The site on this globin poses a problem of mixed chemistry. Along its helices and loops, greasy patches of leucine, alanine and tryptophan lie among acidic side chains and the occasional arginine or histidine. A binder has to cover the nonpolar surface without leaving nearby polar groups stripped of water and short of partners.

The globin target: MAMLYDEVGGSEFFVRLVDCFYEGVVQDIVLWPLYPDHDDLAGARERLTLFLIQYWGGPTTYSDERGHPRLRQRHFPFAIGELERDRWMLHMQAAVDECATDPNIHAQLTEYMTNAAQHMINR

The starting antibody Fv: VH: EVQLVESGGGLVQPGRSLRLSCAASGFTFSKSNMHWVRQVPGKGLEWVSGITYDGSYTGYVKSVKGRFTISRDNAKNSLYLQMNSLRAEDTALYYCVKWSIYPRHSDDLNSWGQGTLVTVSS VL: DIQMTQSPSTLSASVGDRVTITCRASQSIINFLAWYQQKPGKAPKFLIYKASTLHRGTPSRFSGSGDGTEFSLTISSLQPDDFATYYCLEYDILSWTFGQGTKVEIK

This is the structural model for those sequences.
């Protein structure tokens, strides 16, 4: 059976998904201050994109360059509570809704992102 | 063309209820956050309530929390405000407001209806 | 709770004048500030967001500046169509706070 990475058409899907996600983040006063470089999101976009590509069965570029893929450990250096988790999930759900038209793909991504968001809480 | 048409305003006595509706067209309603803003005659603008595109989260100004409920029906392209336990200070023109945080095109990020008047008086 | 204070409350000006309206936030809002124009009997019109980004259709004589707690709206050369009340807005996805408004009147 094909991995989800192959089913969605490869890396381009995850680039688009992450771009949609950050369109929301840059407009959210709860999340935007947590990002250290407001003038350059390229690094943050690349890290998340490569992580998701690898997680869903694509190239292992993220691990090859960065070691262990720990989303929670690397995502927010600041205190993350329920409000920040809810805002992260709001924008990620919007990105999944926009990008994933196949119901099975949509369900798999939604389930993963919901769990990932819960694991980001550190206060 | 984005259109937001409010309805359901009128004259009511204190302590009574009203339900405002807003019919939306000209954009993808289910992808836009929505808000209610009111304006007391002769006064400035006051945000009342907001709801996310999918209805998952809501917010309210302190003076209406517990009395007003915002909701949406994305199948009907409609936004609602249930207003219970109305007070004289709730008298205002109520606007339906679109604020889209995910602009994909050259569409307007923000649009307002023309408002519906609510008068709360004995 | 964030408070937004506009000044002046009323401003008298002539066509061609440079007009500046200020808005102060009680705490930093970074650049999550919008400006609206409202004429009597009409809904507010969206002019500027992110403190300085002109919304599509906003005339280039309008400009916004500031970040943190101090913001301003400037009309470089006032036109007859610009006599209106102007509001600043601090915005969050689920909570908005308007300034009290500045009425720009003909001198």
């Amino acid at each position: 059976m094909a991995m989800l990475y192959d089913e969605v058409g490869g890396s381009e899907f995850f680039v688009r998904l992450v771009d949609c996600f950050y369109e929301g983040v840059v407009q959210d006063i709860v999340l935007w201050p947590l990002y250290p470089d407001h003038d350059d999101l390229a690094g943050a976009r690349e890290r998340l994109t490569l992580f998701l590509i690898q997680y869903w069965g694509g190239p292992t570029t993220y691990s090859d360059e960065r070691g262990h893929p720990r989303l929670r450990q690397r995502h927010f250096p600041f205190a993350i509570g329920e409000l920040e988790r809810d805002r992260w999930m709001l924008h990620m759900q919007a990105a999944v809704d926009e990008c994933a038209t196949d119901p099975n793909i949509h369900a798999q991504l939604t389930e993963y992102m919901t769990n990932a968001a819960q694991h980001m809480i550190n206060r | 063309e984005v259109q937001l048409v409010e309805s359901g305003g009128g004259l009511v006595q204190p302590g009574r209820s009203l339900r405002l509706s807003c019919a939306a067209s000209g954009f993808t309603f289910s992808k836009s956050n929505m808000h209610w803003v009111r304006q007391v005659p002769g006064k400035g603008l006051e945000w009342v309530s907001g709801i996310t595109y999918d209805g998952s989260y809501t917010g309210y100004v302190k003076s209406v929390k517990g009395r007003f409920t915002i909701s949406r029906d994305n199948a009907k392209n409609s936004l609602y405000l249930q207003m219970n336990s109305l007070r004289a200070e709730d008298t205002a023109l109520y606007y339906c407001v679109k604020w889209s945080i995910y602009p994909r095109h050259s569409d307007d990020l923000n649009s307002w209806g023309q408002g519906t008047l609510v008068t709360v008086s004995s | 709770d964030i408070q937004m204070t506009q000044s002046p409350s009323t401003l008298s000006a002539s066509v061609g004048d440079r007009v500046t309206i200020t808005c102060r936030a009680s705490q930093s809002i970074i650049n999550f500030l919008a400006w609206y124009q409202q004429k009597p009997g009409k809904a507010p019109k969206f002019l500027i967001y992110k403190a300085s980004t002109l919304h599509r259709g906003t005339p280039s004589r309008f400009s916004g500046s500031g970040d943190g707690t101090e913001f301003s709206l400037t009309i470089s050369s006032l036109q007859p169509d610009d006599f209106a009340t102007y509001y600043c807005l601090e915005y969050d996805i689920l909570s908005w706070t308007f300034g009290q408004g500045t009425k720009v009147e003909i001198k």

Structures were modelled, and any gain or loss of binding was a computed verdict, not a measurement. Each candidate was built on the baseline, the best design up to that point. Numbering runs sequentially along each chain. Antibody residues are labelled heavy or light, and all others belong to the target.

## Candidate 1: heavy Tyr57Asn

Heavy Tyr57Asn was predicted to leave the antibody less able to bind. In CDR-H2, the tyrosine had rested against the target's Asp86 and Leu90, and the variant could not be placed with confidence. A small, polar asparagine probably cannot cover a leucine as an aromatic ring does.

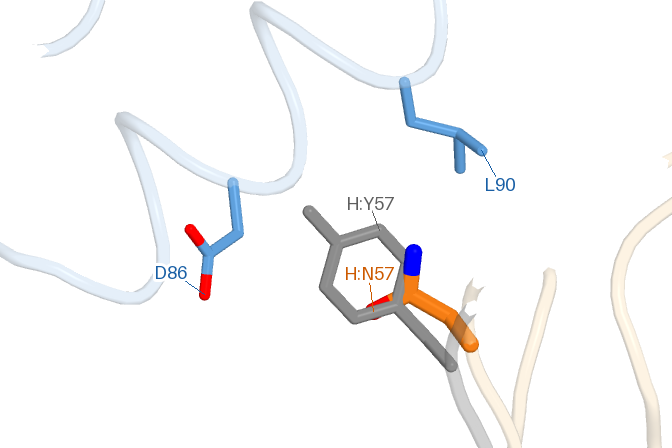
Heavy Tyr57Asn near Asp86 and Leu90, with the old side chain gray, the new one orange and target residues blue. Each close-up shows one of several predicted models, with close polar atoms joined by dashes; only those that persist from model to model count as bonds in the text.

## Candidate 2: light Phe32Lys/Lys50Tyr/Asp92Ile

Predicted binding with light Phe32Lys/Lys50Tyr/Asp92Ile trailed the baseline by a wide margin, and no reliable pose emerged. Light Phe32, in CDR-L1, had lain across Val26, Gln27, Asp28, Ile29 and Trp32. Light Asp92, in CDR-L3, had touched Ile29 and formed a salt bridge with Arg87, despite sitting near the like-charged Asp28. Light Lys50 had no steady partner. Losing the ring and the salt bridge together seems the likeliest cause.

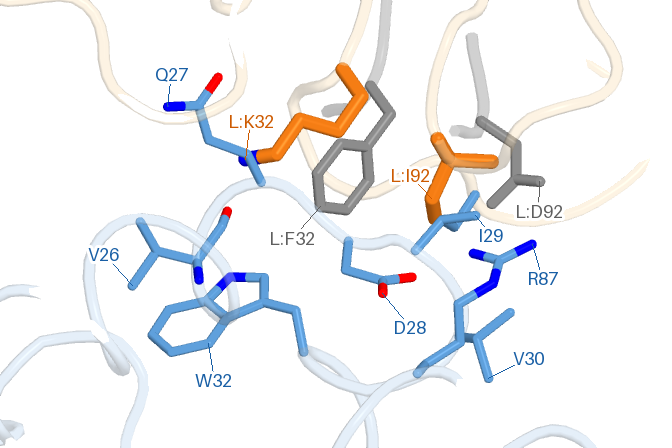
Light Phe32Lys/Asp92Ile laid onto the earlier pose, near Val26, Ile29, Trp32 and Arg87.

## Candidate 3: heavy Ile101Phe

The heavy Ile101Phe variant was computed to be impaired. This CDR-H3 isoleucine had only grazed Glu23 and Gln27, so its contacts explain little. With no trustworthy pose for the variant, crowding by the larger ring remains a guess.

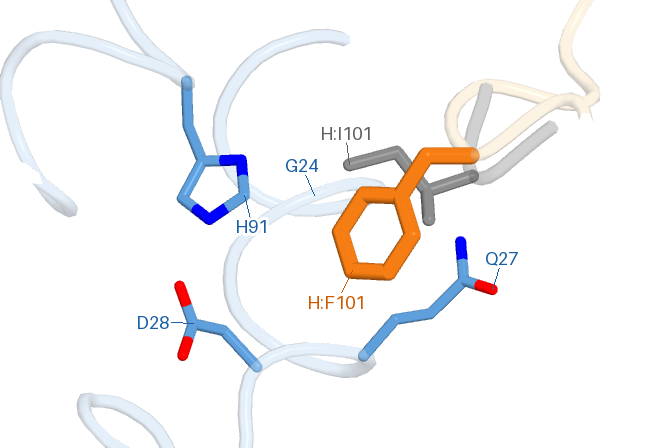
Heavy Ile101Phe beside Gly24, Gln27, Asp28 and His91.

## Candidate 4: light Phe32Val/Asp92Leu

After light Phe32Val/Asp92Leu, expected binding was far worse than the baseline's, and the pose was uncertain. Valine is nonpolar but has much less reach than phenylalanine, and leucine cannot pair with Arg87. Greasiness alone apparently did not suffice, though the two mutations cannot be judged separately.

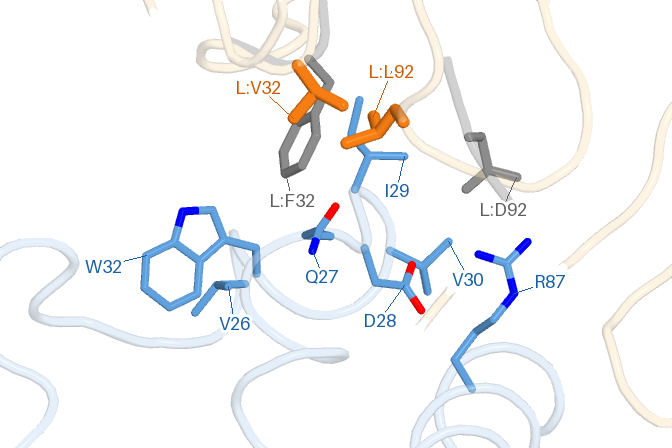
Light Phe32Val/Asp92Leu laid onto the earlier pose, near Val26, Ile29, Trp32 and Arg87.

## Candidate 5: light Ile30Trp

Light Ile30Trp was predicted to make the antibody a better binder. The CDR-L1 isoleucine had reached only Pro33, whereas tryptophan also lay against the target's Trp32 and His38. Its broad indole probably suited this cluster of rings, burying surface that the smaller side chain left exposed. This became the baseline.

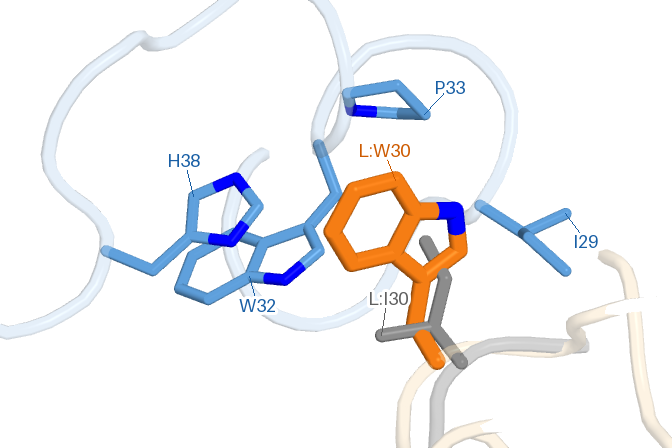
Light Ile30Trp among the target's Ile29, Trp32, Pro33 and His38.

## Candidate 6: heavy Lys31Arg/Tyr53Phe/Tyr102Phe

Modelled binding with heavy Lys31Arg/Tyr53Phe/Tyr102Phe surpassed the baseline. In CDR-H1, arginine kept the lysine's salt bridge to Glu98. Heavy Phe53 stayed on Leu90 and Ala94, without the tyrosine's hydrogen bond to the Leu90 backbone.

The bigger shift came in CDR-H3. Heavy Tyr102 had contacted Gly24 and Ala94 and hydrogen-bonded to His91, whereas phenylalanine settled among Cys20, Glu23, Ala94 and Glu98. Nearby, heavy Pro103 came to rest on Glu23, and heavy Arg104 traded its salt bridge with that glutamate for a backbone hydrogen bond. The loop may have found a better seat, but the gain belonged to the three mutations as a set, and all were carried forward.

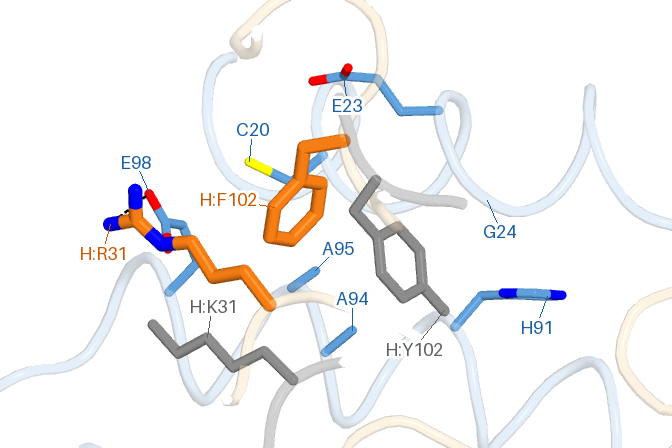
Heavy Tyr102Phe/Lys31Arg with Cys20, Glu23, His91, Ala94 and Glu98.

## Candidate 7: heavy Arg31Lys/Phe102Arg/His105Arg

Heavy Arg31Lys/Phe102Arg/His105Arg impaired predicted binding. Heavy Lys31 still paired with Glu98, and both new arginines formed salt bridges with Glu23 and Glu98. However, the phenylalanine's packing was largely gone, as were the histidine's hydrogen bonds to Arg16 and Glu23, and heavy Pro103 and Arg104 lost contacts with Glu23. Charge pairs must pay for shedding water, and these perhaps could not replace a close fit.

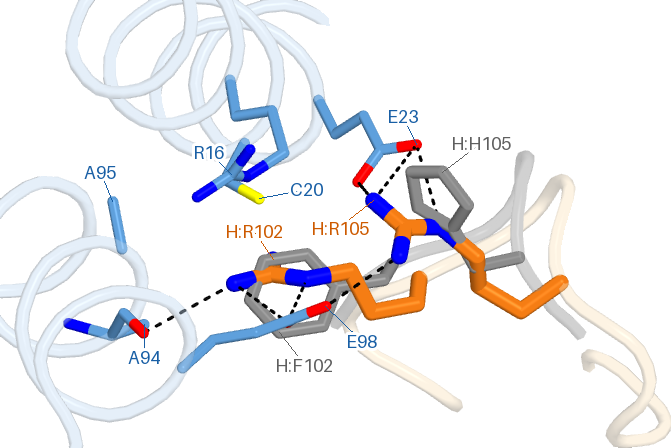
Heavy Phe102Arg/His105Arg near Arg16, Cys20, Glu23 and Glu98.

## Candidate 8: heavy Arg31Asn/Thr52Ser/Ile101Phe

With heavy Arg31Asn/Thr52Ser/Ile101Phe, computed binding was much worse than the baseline's, and the model found no dependable arrangement. Asparagine lacks the charge that had paired with Glu98, and serine lacks a methyl group of the threonine that had touched Leu90. Either loss may have compounded heavy Ile101Phe, already unfavorable alone.

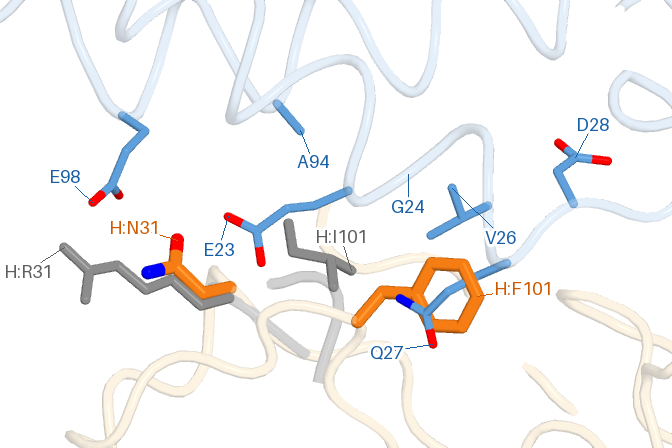
Heavy Ile101Phe/Arg31Asn laid onto the earlier pose, near Glu23, Gln27, Ala94 and Glu98.

## Candidate 9: heavy Phe102Tyr/Pro103Arg, light Trp30Phe

Heavy Phe102Tyr/Pro103Arg with light Trp30Phe was expected to leave the antibody far less able to bind. Light Phe30 kept the tryptophan's partners, which points suspicion toward CDR-H3. There, heavy Tyr102 swung back to Gly24 and His91, and heavy Arg103 merely brushed Glu23, where proline had packed against both Glu23 and Gln27. Neighboring hydrogen bonds to Glu23 also disappeared. Proline restricts the backbone, so removing it may have loosened the loop.

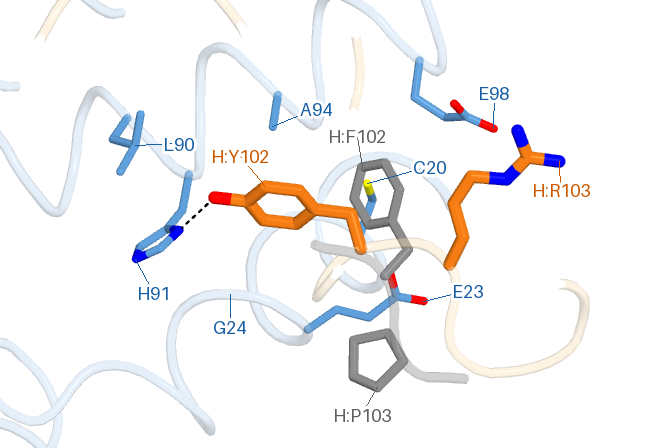
Heavy Phe102Tyr/Pro103Arg near Glu23, Gly24, His91 and Ala94.

## Candidate 10: heavy Arg104Tyr, light Tyr91Gln

Predicted binding with heavy Arg104Tyr and light Tyr91Gln exceeded the baseline's. The arginine had sat close to the target's Arg45, a potential repulsion. Tyrosine removed that charge, kept the backbone hydrogen bond and packing with Glu23, and added contact with Val26. Light Gln91 only skimmed Gln27, where its predecessor had no steady contact.

Hydrogen bonds also appeared from heavy His105 to Glu98, and from light Lys50 and Asp92 to the backbones of Val26 and Ile29, respectively. The tyrosine offers the more obvious explanation, but neither mutation was tried alone. Both joined the baseline.

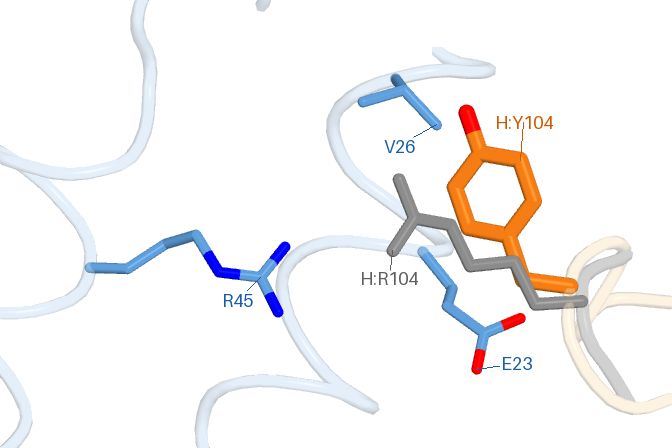
Heavy Arg104Tyr beside Glu23, Val26 and Arg45.

## Candidate 11: heavy Phe102Tyr

On its own, heavy Phe102Tyr was computed to impair binding. The ring again left Cys20, Glu23 and Glu98 for Gly24 and His91, hydrogen-bonding to the latter. Heavy Tyr104 picked up Cys20 and Glu98 but lost its backbone bond to Glu23, while heavy Trp99 and Pro103 lost contacts with Gln27. One hydroxyl seemed enough to shift the loop, at a cost its hydrogen bond did not repay.

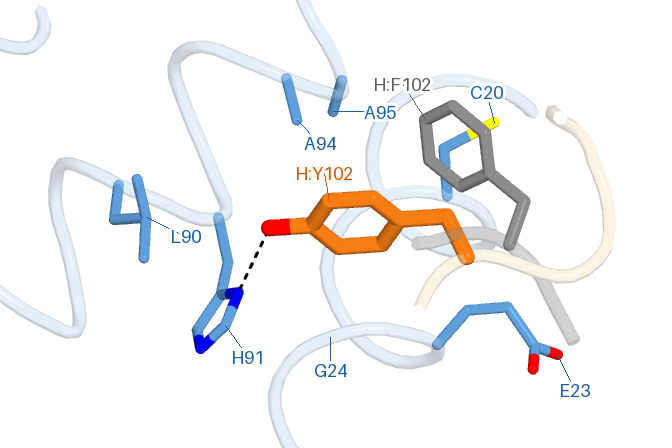
Heavy Phe102Tyr near Cys20, Glu23, Gly24 and His91.

## Candidate 12: heavy Ser100Glu/Tyr104Leu, light Trp30Met

After heavy Ser100Glu/Tyr104Leu and light Trp30Met, modelled binding was far poorer than the baseline's, with no convincing pose. Aromatic rings were removed from both the Glu23 and Val26 patch and the cluster around Pro33. A serine that had just touched Gln27 also became an acid, facing an already acidic surface. Any of these could have contributed.

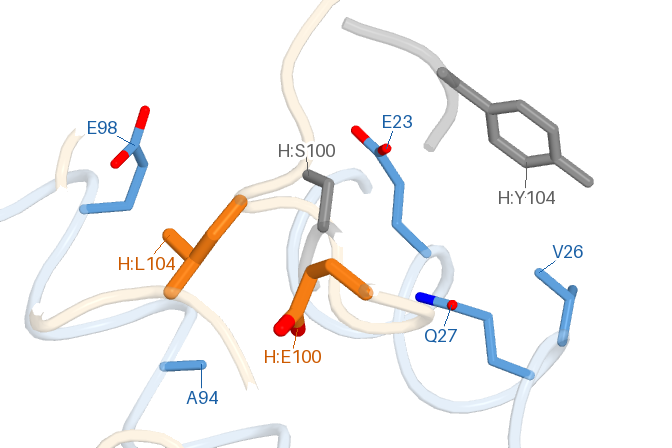
Heavy Tyr104Leu/Ser100Glu laid onto the earlier pose, near Glu23, Val26 and Gln27.

## Candidate 13: heavy Phe53Tyr/His105Phe, light Asp92Glu

Heavy Phe53Tyr/His105Phe with light Asp92Glu was predicted to make the antibody a much weaker binder. The pose changed, with heavy Tyr53 leaving Leu90 and Ala94 to hydrogen-bond with His91. Heavy Phe105 rested on Asp19, unable to make the histidine's hydrogen bonds to Glu23 and Glu98. Light Glu92, despite keeping the charge, held neither Arg87 nor Ile29. These polar contacts plausibly depend on precise geometry, although the new pose obscures which loss came first.

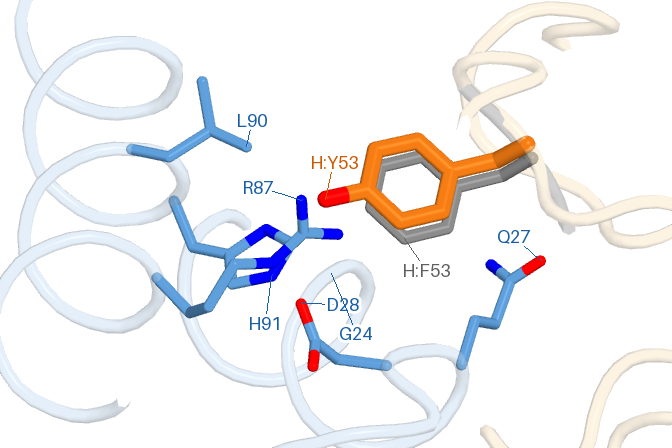
Heavy Phe53Tyr, with the old binder laid onto the new pose, near Arg87, Leu90 and His91.

## Candidate 14: heavy Ser56Val/Ile101Tyr

Expected binding with heavy Ser56Val/Ile101Tyr fell short of the baseline. Valine lost the serine's faint contact with Leu90. Heavy Tyr101 kept the backbone hydrogen bond to Gln27, added one to His91, and packed against His91 and Ala94. Yet heavy Trp99 lost its bond to Gln27, and heavy Pro103 and Tyr104 lost contacts with Glu23. Together with the phenylalanine result, this suggests that a ring here disturbs its neighbors.

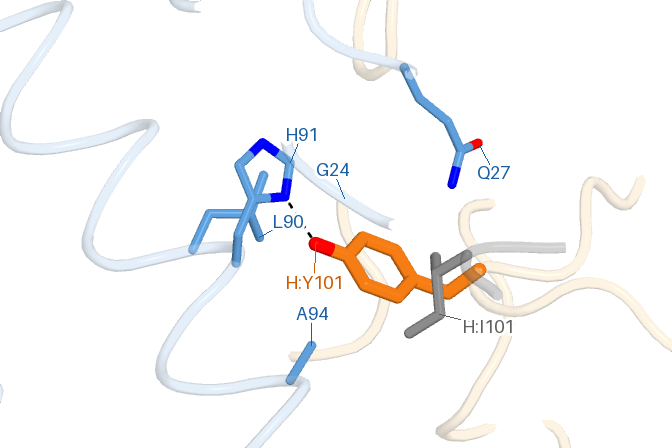
Heavy Ile101Tyr beside Gln27, His91 and Ala94.

## Candidate 15: heavy Phe53Leu/Tyr57Gly

The heavy Phe53Leu/Tyr57Gly variant was severely impaired in the prediction and could not be positioned reliably. Both CDR-H2 rings had covered Leu90, with heavy Phe53 extending to Ala94 and heavy Tyr57 to Asp86. Leucine and glycine presumably left much of that helix face bare.

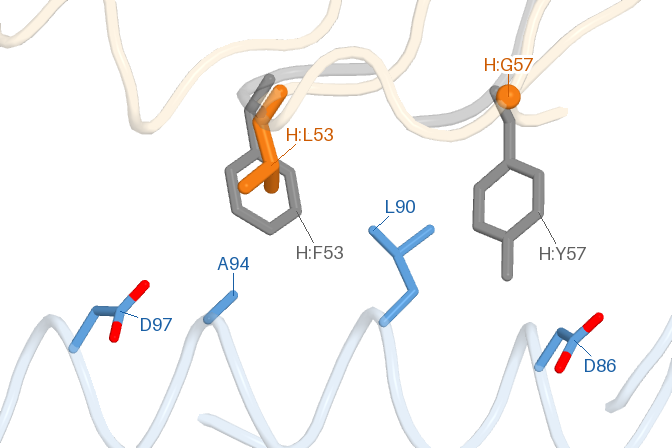
Heavy Phe53Leu/Tyr57Gly near Asp86, Leu90 and Ala94.

## Candidate 16: heavy Pro103Trp, light Ile93Thr/Leu94Thr

With heavy Pro103Trp and light Ile93Thr/Leu94Thr, computed binding was far below the baseline's. Tryptophan still touched Gln27 but replaced proline's packing on Glu23 with a backbone hydrogen bond. Light Ile93 had nestled among Gln27, Asp28, Arg87 and His91, while the smaller threonine made only glancing contacts. Light position 94 remained peripheral. Packing on Leu90, Asp86 and Val26 was lost elsewhere, suggesting that the interface loosened broadly.

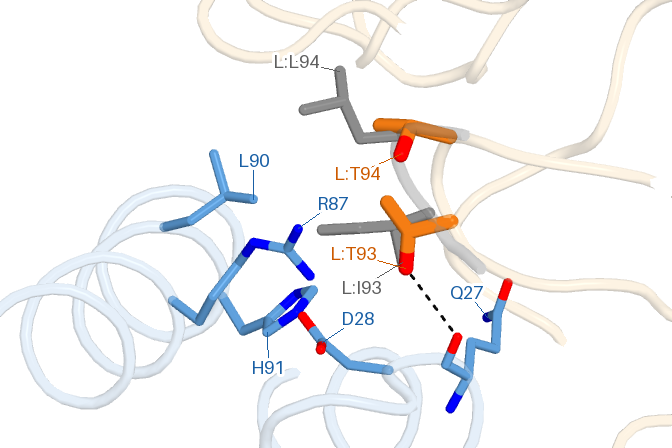
Light Ile93Thr/Leu94Thr near Gln27, Asp28, Arg87 and His91.

## Candidate 17: heavy Tyr104Arg, light Lys50Thr

Heavy Tyr104Arg with light Lys50Thr was expected to leave the antibody much less able to bind, and no firm pose was found. Val26 stood to lose both the tyrosine's packing and the CDR-L2 lysine's hydrogen bond, and repulsion from Arg45 may have returned. Earlier baselines had docked with heavy Arg104, so that residue alone is an unlikely explanation.

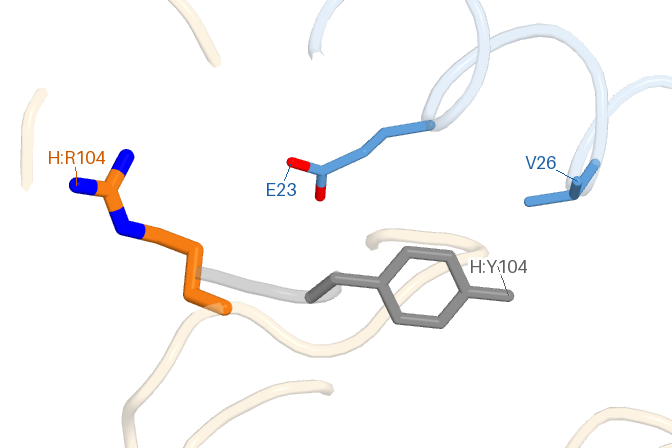
Heavy Tyr104Arg laid onto the earlier pose, near Glu23 and Val26.

## What the target wants

Candidate 10 was the best design overall, with a confidently modelled interface and predicted binding far better than at the start. It carried heavy Lys31Arg/Tyr53Phe/Tyr102Phe/Arg104Tyr and light Ile30Trp/Tyr91Gln.

Its sequence: VH: EVQLVESGGGLVQPGRSLRLSCAASGFTFSRSNMHWVRQVPGKGLEWVSGITFDGSYTGYVKSVKGRFTISRDNAKNSLYLQMNSLRAEDTALYYCVKWSIFPYHSDDLNSWGQGTLVTVSS VL: DIQMTQSPSTLSASVGDRVTITCRASQSIWNFLAWYQQKPGKAPKFLIYKASTLHRGTPSRFSGSGDGTEFSLTISSLQPDDFATYYCLEQDILSWTFGQGTKVEIK

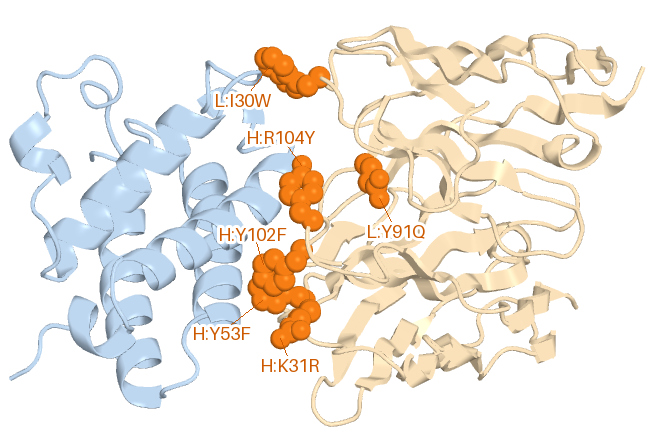
The final complex, with the target pale blue, the binder pale orange and the changed side chains as orange spheres.

The predictions favored aromatic cover across the site: light Trp30 on the target's Trp32, Pro33 and His38, light Phe32 from Val26 to Ile29, and heavy Phe53 and Tyr57 over Leu90. In CDR-H3, they favored Phe102 between Cys20 and Ala94, followed by Pro103 on Glu23 and Tyr104 reaching Val26. Single mutations supported light Trp30, heavy Tyr57, heavy Ile101 and heavy Phe102 directly, while the other preferences were inferred from combinations.

Around those rings, the favored design placed a positive heavy residue 31 against Glu98, heavy His105 between Glu23 and Glu98, light Asp92 against Arg87 and a nonpolar light Ile93 beside it. Gln27 was held by hydrogen bonds from heavy Trp99 and the backbone of heavy Ile101.

The predictions argued against shrinking the interface aromatics, putting a ring at heavy 101, adding a hydroxyl at heavy 102, or crowding CDR-H3 with arginines because the surface is acidic. New salt bridges and hydrogen bonds did not rescue candidates that unsettled that loop's fit against Glu23 and Gln27.